Tuning a minibinder against a Panacea domain-containing protein

The target, a Panacea domain-containing protein from Bacillales: MMTTHQTTEALFDVNTIARYLYSLKPNISPLKLQKSLYFLFAFHGAVYRNKEEEGVFEGSSGATTRYLFDAEIQAWKYGPVIPEVYFAQRDGEYEDKDKIKAAIDEVSVNDEVKEFINEMFEQIDGVTDFKLVDRSHRDDAWQRAYAVEQSTEMDKEAIIQEYIEKYV

The starting binder, 67 residues long: MFEVTLEIFLEVFWFYLIFKYPNIDPKYEKDIDKIAEEAYEESKDDSEEEMLKVLKEYVDKTYEKFK

The predicted pose of the binder on its target:
Amino acid sequence: MMTTHQTTEALFDVNTIARYLYSLKPNISPLKLQKSLYFLFAFHGAVYRNKEEEGVFEGSSGATTRYLFDAEIQAWKYGPVIPEVYFAQRDGEYEDKDKIKAAIDEVSVNDEVKEFINEMFEQIDGVTDFKLVDRSHRDDAWQRAYAVEQSTEMDKEAIIQEYIEKYV
Amino acid sequence: MFEVTLEIFLEVFWFYLIFKYPNIDPKYEKDIDKIAEEAYEESKDDSEEEMLKVLKEYVDKTYEKFK
């Protein structure tokens, strides 16, 4: 889609972040990858939403919200899933060493975001698959979308707002 | 204190099942839930690591039964 108007920008392609996580944990399980991306998206959005609202965009320009990545997040029976990543991982698309190196280089341009990802992923990786599912199942954004029907797109702004209110 | 409930176990079960075997027919959902419940009951007193191992074994058995 060709568009000149964006109210939300993304720092990275979601596949870049997925490959970066592969650099941190080779052979990352499919459940760990999905939950890691979901929690990184939600917490990054929550932490940085207030900084953008308070800082550069205050008063003199329209607010611009930056997502860590901008990919469709769907409510599946077993929690939030990013289908683009789900199928790419199943197809083995994240295992190319040169693309992983490129992802590391791209993320490393922004030291603050790189440090955020590393610290958050260390915490997420230290939690079992069962605990991660329990945690993500408590989110209102997933519950609302799943109540409509399976595979309903979750409201990304609602995810971030929920995390601001509950965790930041 | 966190404890793996049946609900959580079923969600992880379905995630691995659909990821590994995407063509499994959805009409068997209730039968598959029952098999996952058996896996849960077999392993619920074990460590979470052992529970996940049993879960993955039952995912493969489910595919073989309904493929």

The binder's first helix lies along a site that runs from the target's F130 and D134, past P30 and L31, to Y78, Y86 and R90. Its N-terminal loop and third helix gather around the target's F130, close to T128, D129 and K131.

All structures and outcomes here are computed predictions, with no experimental check. Each candidate adds mutations to the incumbent, the best design so far, and replaces it only if it fares better.

1. Carrying Y16Q, the modelled complex appears less stable than the incumbent. In the first helix, Y16 rests against the target's P30 and L31 and hydrogen-bonds to its D129. The smaller glutamine only grazes this area, so the lost packing and bond probably explain the drop in this background.

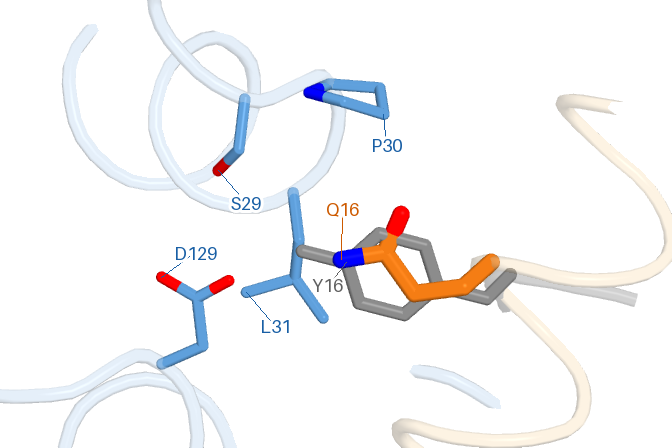
Y16Q beside target S29, P30, L31 and D129, with the old side chain in gray, the new one in orange and target residues in blue. In every panel, a dashed line is a polar contact in that particular model; the text goes by what most predictions agree on, which may be fewer bonds.

2. For I8Y, the predicted binding outlook is negative. I8, also in the first helix, touches the target's F130 and D134. Tyrosine reaches V133 and H137 and hydrogen-bonds to D134, but leaves F130, while the binder's V12 loses target V133. The new polar contact seems not to repay the hydrophobic packing given up.

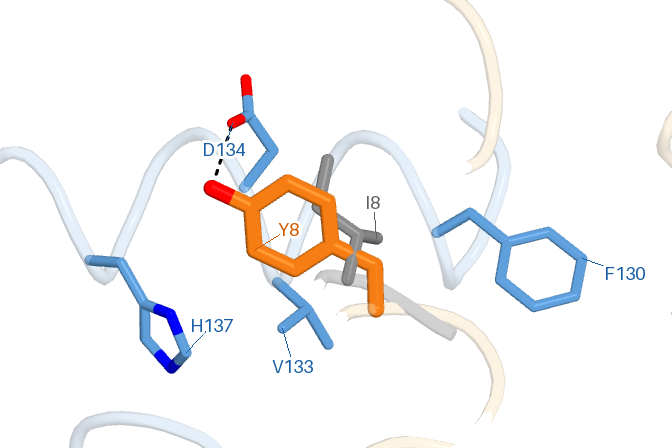
I8Y with target F130, V133, D134 and H137.

3. Should Y16Q/L52E be adopted, the target is predicted to be held more tightly. Q16 again makes little contact. In the third helix, E52 keeps leucine's contact with target F130, adds T128 and hydrogen-bonds to the backbone of D129, despite that residue's like charge. The binder's E11, V12 and W14 each give up a contact. Since Y16Q alone fares worse, L52E appears responsible for the gain in this pairing. Both mutations enter the incumbent.

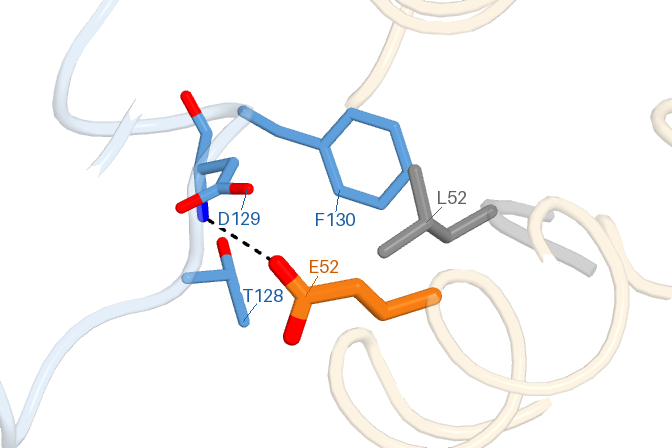
L52E with target T128, D129 and F130.

4. When I18K is applied, predicted binding strengthens. Near the end of the first helix, I18 only brushes the target's Y86 and R90, and lysine does the same while also skimming Y78. These contacts do not explain the gain, though a charged side chain may suit a partly exposed position better than a hydrophobic one. K18 is carried forward.

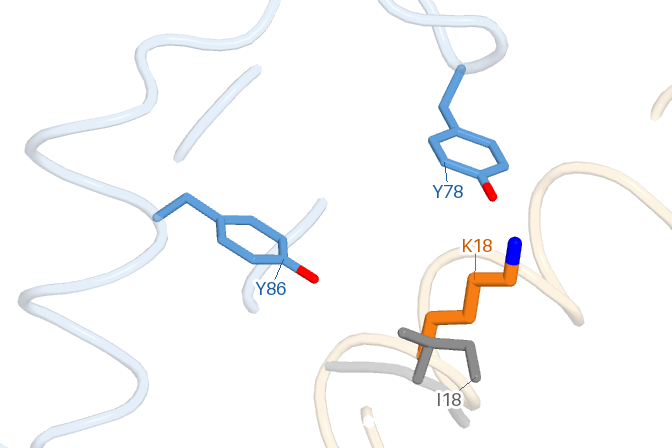
I18K with target Y78 and Y86.

5. F15L/E49D sends predicted binding sharply downward. F15, in the first helix, nestles among the target's P30, L31, Y78 and Y86, whereas leucine reaches only L31 and Y78. In the third helix, shortening E49 to aspartate loosens its contact with target T128. An underfilled hydrophobic pocket is a plausible cause, but the two mutations are not tested separately.

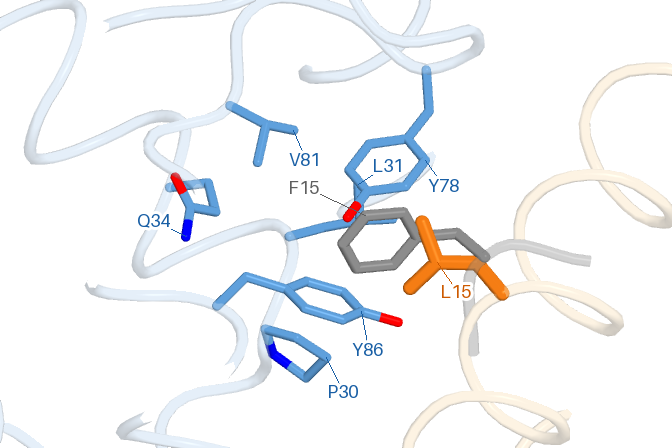
F15L with target P30, L31, Q34, Y78, V81 and Y86.

6. With F19I/E52F, the modelled complex appears far less stable than the incumbent. F19 spans the target's P30, Y86, Q89 and R90, and the shorter, branched isoleucine loses Q89. F52 lies against target D129 and F130 but gives up T128 and the backbone hydrogen bond. Either change could be costly, and new contacts from the binder's F15 and K18 do not compensate.

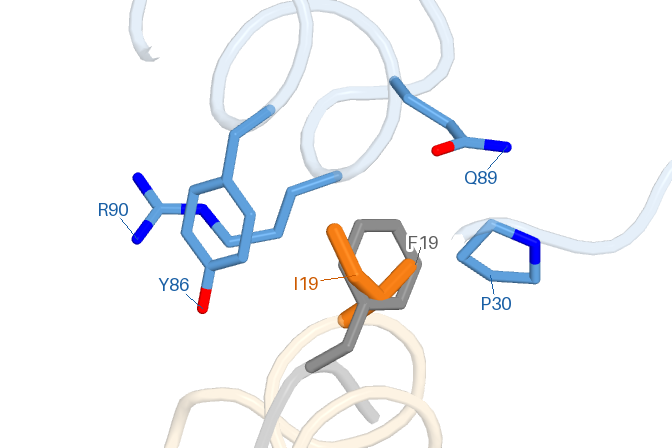
F19I with target P30, Y86, Q89 and R90.

7. The predicted binding outlook for Q16A is neutral. Glutamine makes only a glancing contact with target D129, and alanine has no lasting contact at all. There seems to be little left to lose by trimming this side chain. The incumbent keeps Q16.

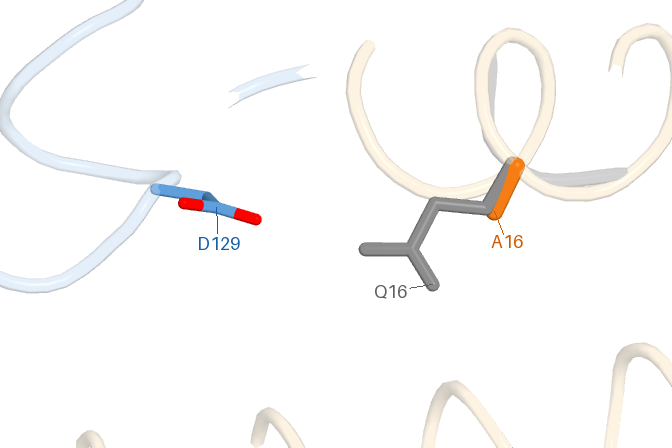
Q16A with target D129.

8. If E48K is adopted, the binder is expected to hold the target more weakly. E48, in the third helix, hydrogen-bonds to the target's T128 and forms a salt bridge with its K131. Lysine loses both and merely skims T128 and F130. Reversing the charge beside a target lysine probably adds repulsion to the loss.

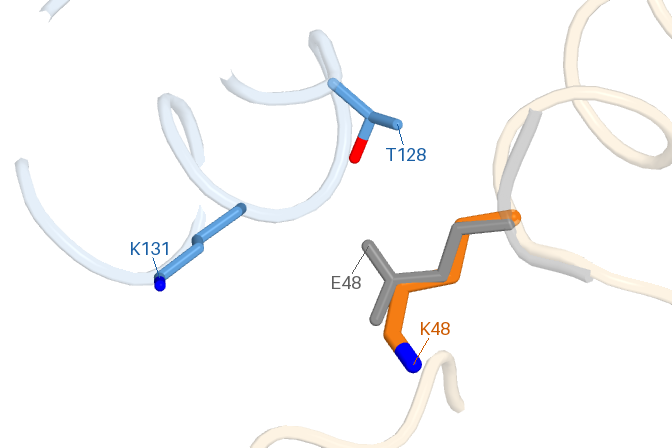
E48K with target T128 and K131.

9. With E52L applied, predicted binding stays about the same. Restoring the original leucine removes the T128 contact and the backbone hydrogen bond, but also the like charge beside target D129, and leucine fits against D129 and F130. These effects may cancel. Glutamate's apparent advantage in candidate 3 therefore does not show in this background, which now includes K18. E52 stays.

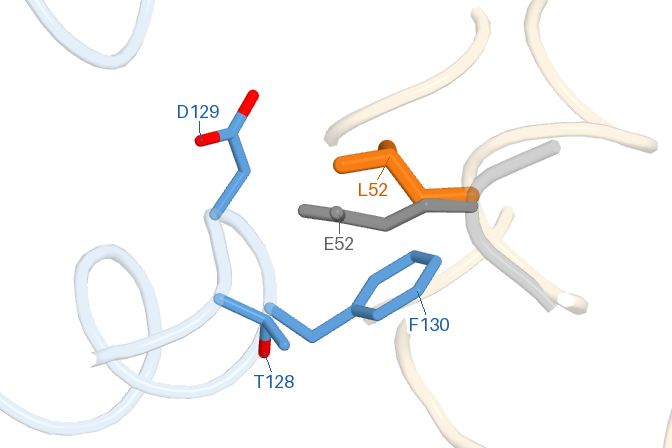
E52L with target T128, D129 and F130.

10. W14Q moves predicted binding upward. The bulky tryptophan in the first helix has only slight contact with the target's Y78. Glutamine settles against that ring and hydrogen-bonds to target K77, and the binder's K18 gains a hydrogen bond to Y78. This target loop offers polar partners that a flexible amide seems better able to use. Q14 joins the incumbent.

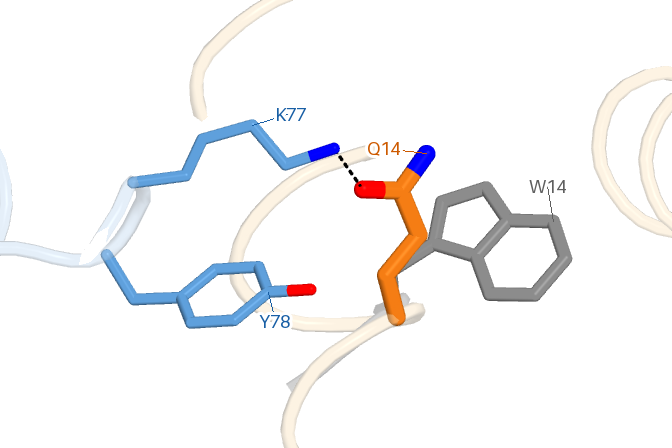
W14Q with target K77 and Y78.

11. Carrying F15Y, the modelled complex appears about as stable as the incumbent. Tyrosine keeps the contacts with target P30, L31, Y78 and Y86, losing only W76. The pocket seems to accept a ring of the same shape without rewarding the added hydroxyl, and F15 remains.

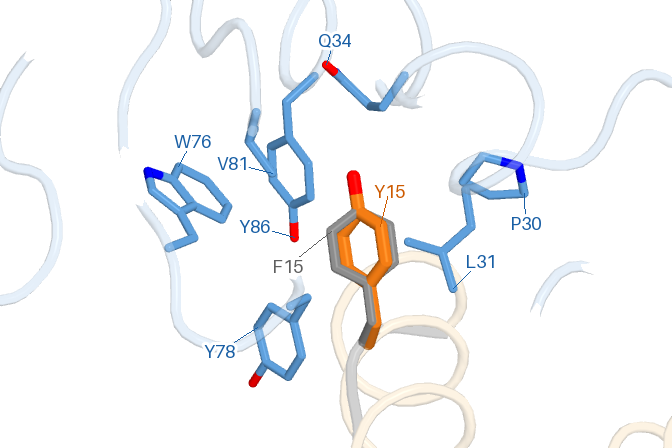
F15Y with target P30, L31, Q34, W76, Y78, V81 and Y86.

12. For F2V/E48H, the predicted binding outlook is unfavorable. F2, in the N-terminal loop, covers the target's F130, K131 and D134, while the smaller valine only brushes K131. H48 still touches target T128 but lacks glutamate's hydrogen bond to it. Both mutations remove interactions, and their shares of the loss cannot be separated.

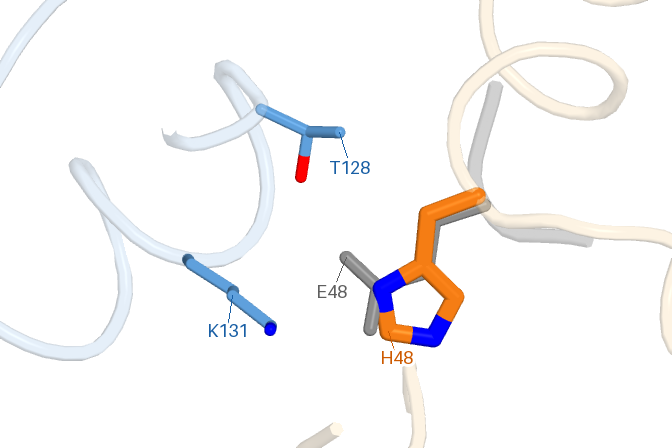
E48H with target T128 and K131.

13. Should V4D be adopted, a weaker hold on the target is predicted. V4, in the same loop, leans on the target's F130. Aspartate makes no lasting contact, and the binder's F2 also loses target K131. A charged group is a poor partner for an aromatic face, and it may unsettle the loop around it.

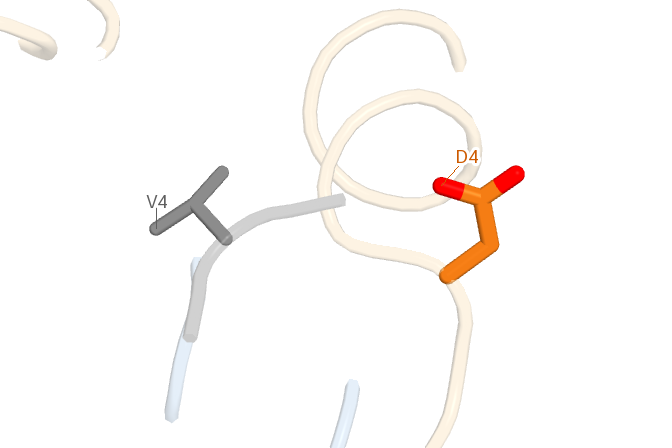
V4D, with the old binder laid onto the new pose and no target residue near enough to draw.

14. When Q14I/E48W is applied, binding is expected to weaken. I14 still meets target Y78 and W48 still meets target T128, but the hydrogen bonds these positions made to K77 and T128 disappear. The binder's K18 loses its bond to Y78, and V12 and E52 also shed contacts. Hydrophobic contact seems a poor substitute for the polar interactions, though neither mutation is isolated.

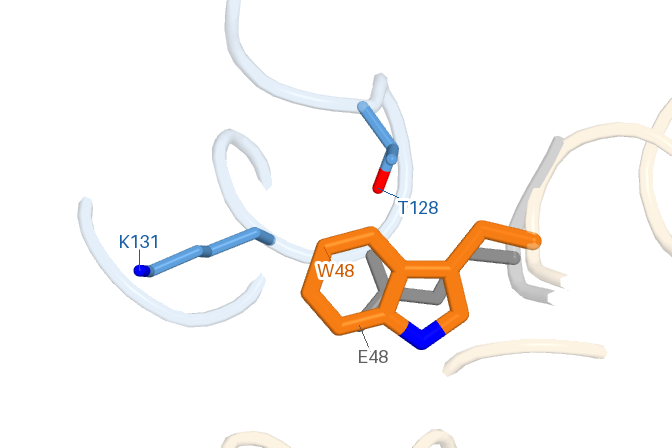
E48W with target T128 and K131.

15. E52R turns predicted binding downward. Arginine might look like a natural partner for the target's D129, yet no salt bridge forms. It loses T128 and the backbone hydrogen bond and hardly reaches F130, while the binder's V12 loses D129. Glutamate and leucine both sit against F130, so fit appears to matter more here than opposite charge.

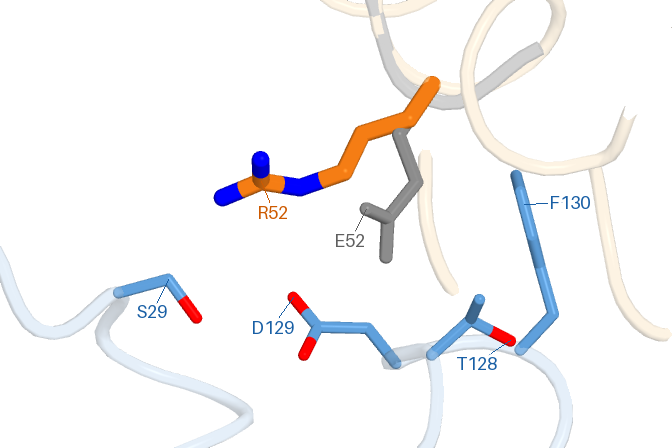
E52R with target S29, T128, D129 and F130.

16. With Q16H, the modelled complex appears roughly as stable as the incumbent. Histidine recovers part of the original tyrosine's role, touching target P30 and hydrogen-bonding to D129. The binder's E49 and E52 gain contacts, while F15 loses target W76. The contacts alone do not explain why nothing is gained overall, and Q16 stays.

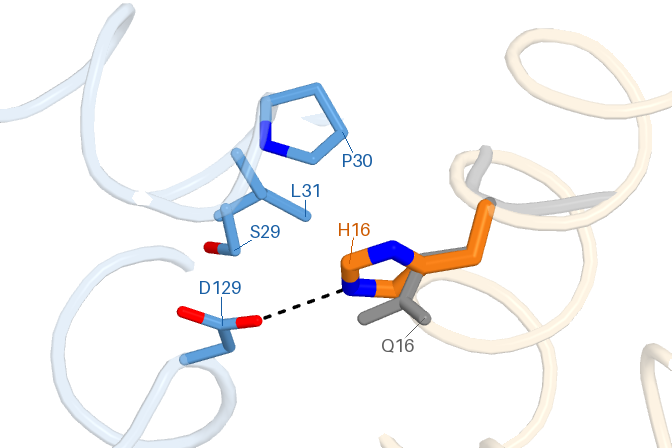
Q16H with target S29, P30, L31 and D129.

17. The predicted binding outlook for F15W is strongly negative. Tryptophan reaches the target's V81 but loses P30. Along the same helix, E11 loses contact with target K77, and Q14 and K18 lose their hydrogen bonds to K77 and Y78. The larger ring probably overfills the pocket and disturbs the helix's fit against that loop.

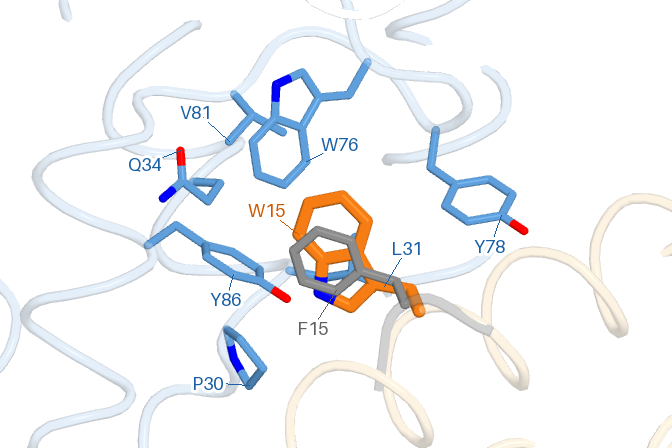
F15W with target P30, L31, Q34, W76, Y78, V81 and Y86.

The best design overall is candidate 10, which carries W14Q/Y16Q/I18K/L52E. It has a confidently modelled interface and is predicted to bind far better than the starting binder.

Its sequence: MFEVTLEIFLEVFQFQLKFKYPNIDPKYEKDIDKIAEEAYEESKDDSEEEMEKVLKEYVDKTYEKFK

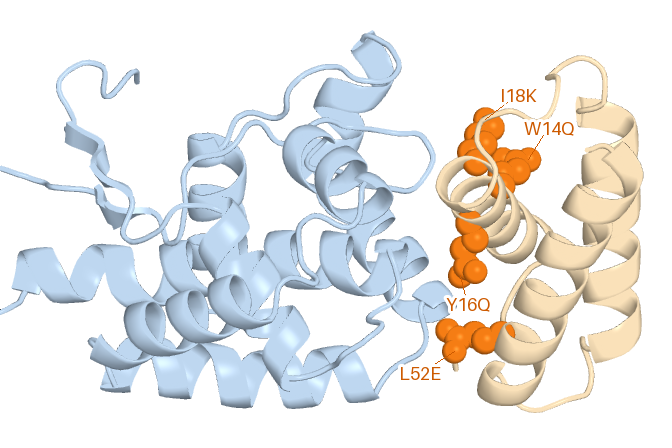
The whole final complex, with the target in pale blue, the binder in pale orange and side chains that differ from the start as orange spheres.

Against this target, the predictions favor hydrophobic packing in two regions. The target's F130 is surrounded by the binder's F2, V4, I8, F9, V12, M51 and L55, and aspartate at 4 or tyrosine at 8 is disfavored. The pocket lined by target P30, L31, Y78 and Y86 suits phenylalanine or tyrosine at binder position 15, with F19 alongside reaching Q89 and R90. Tryptophan at 15 is best avoided. Smaller side chains at 2, 15 and 19 also look risky, though each is tested only with a second mutation.

Around these regions, the predictions favor polar binder residues: glutamine at 14 and lysine at 18 for the target's K77 and Y78, and glutamate at 48 for its T128. Position 52 takes glutamate or leucine, both of which stay against target F130. With E52 present, position 16 accepts glutamine, alanine or histidine about equally. Lysine at 48 and arginine at 52 are disfavored, the latter despite the target's acidic D129 nearby.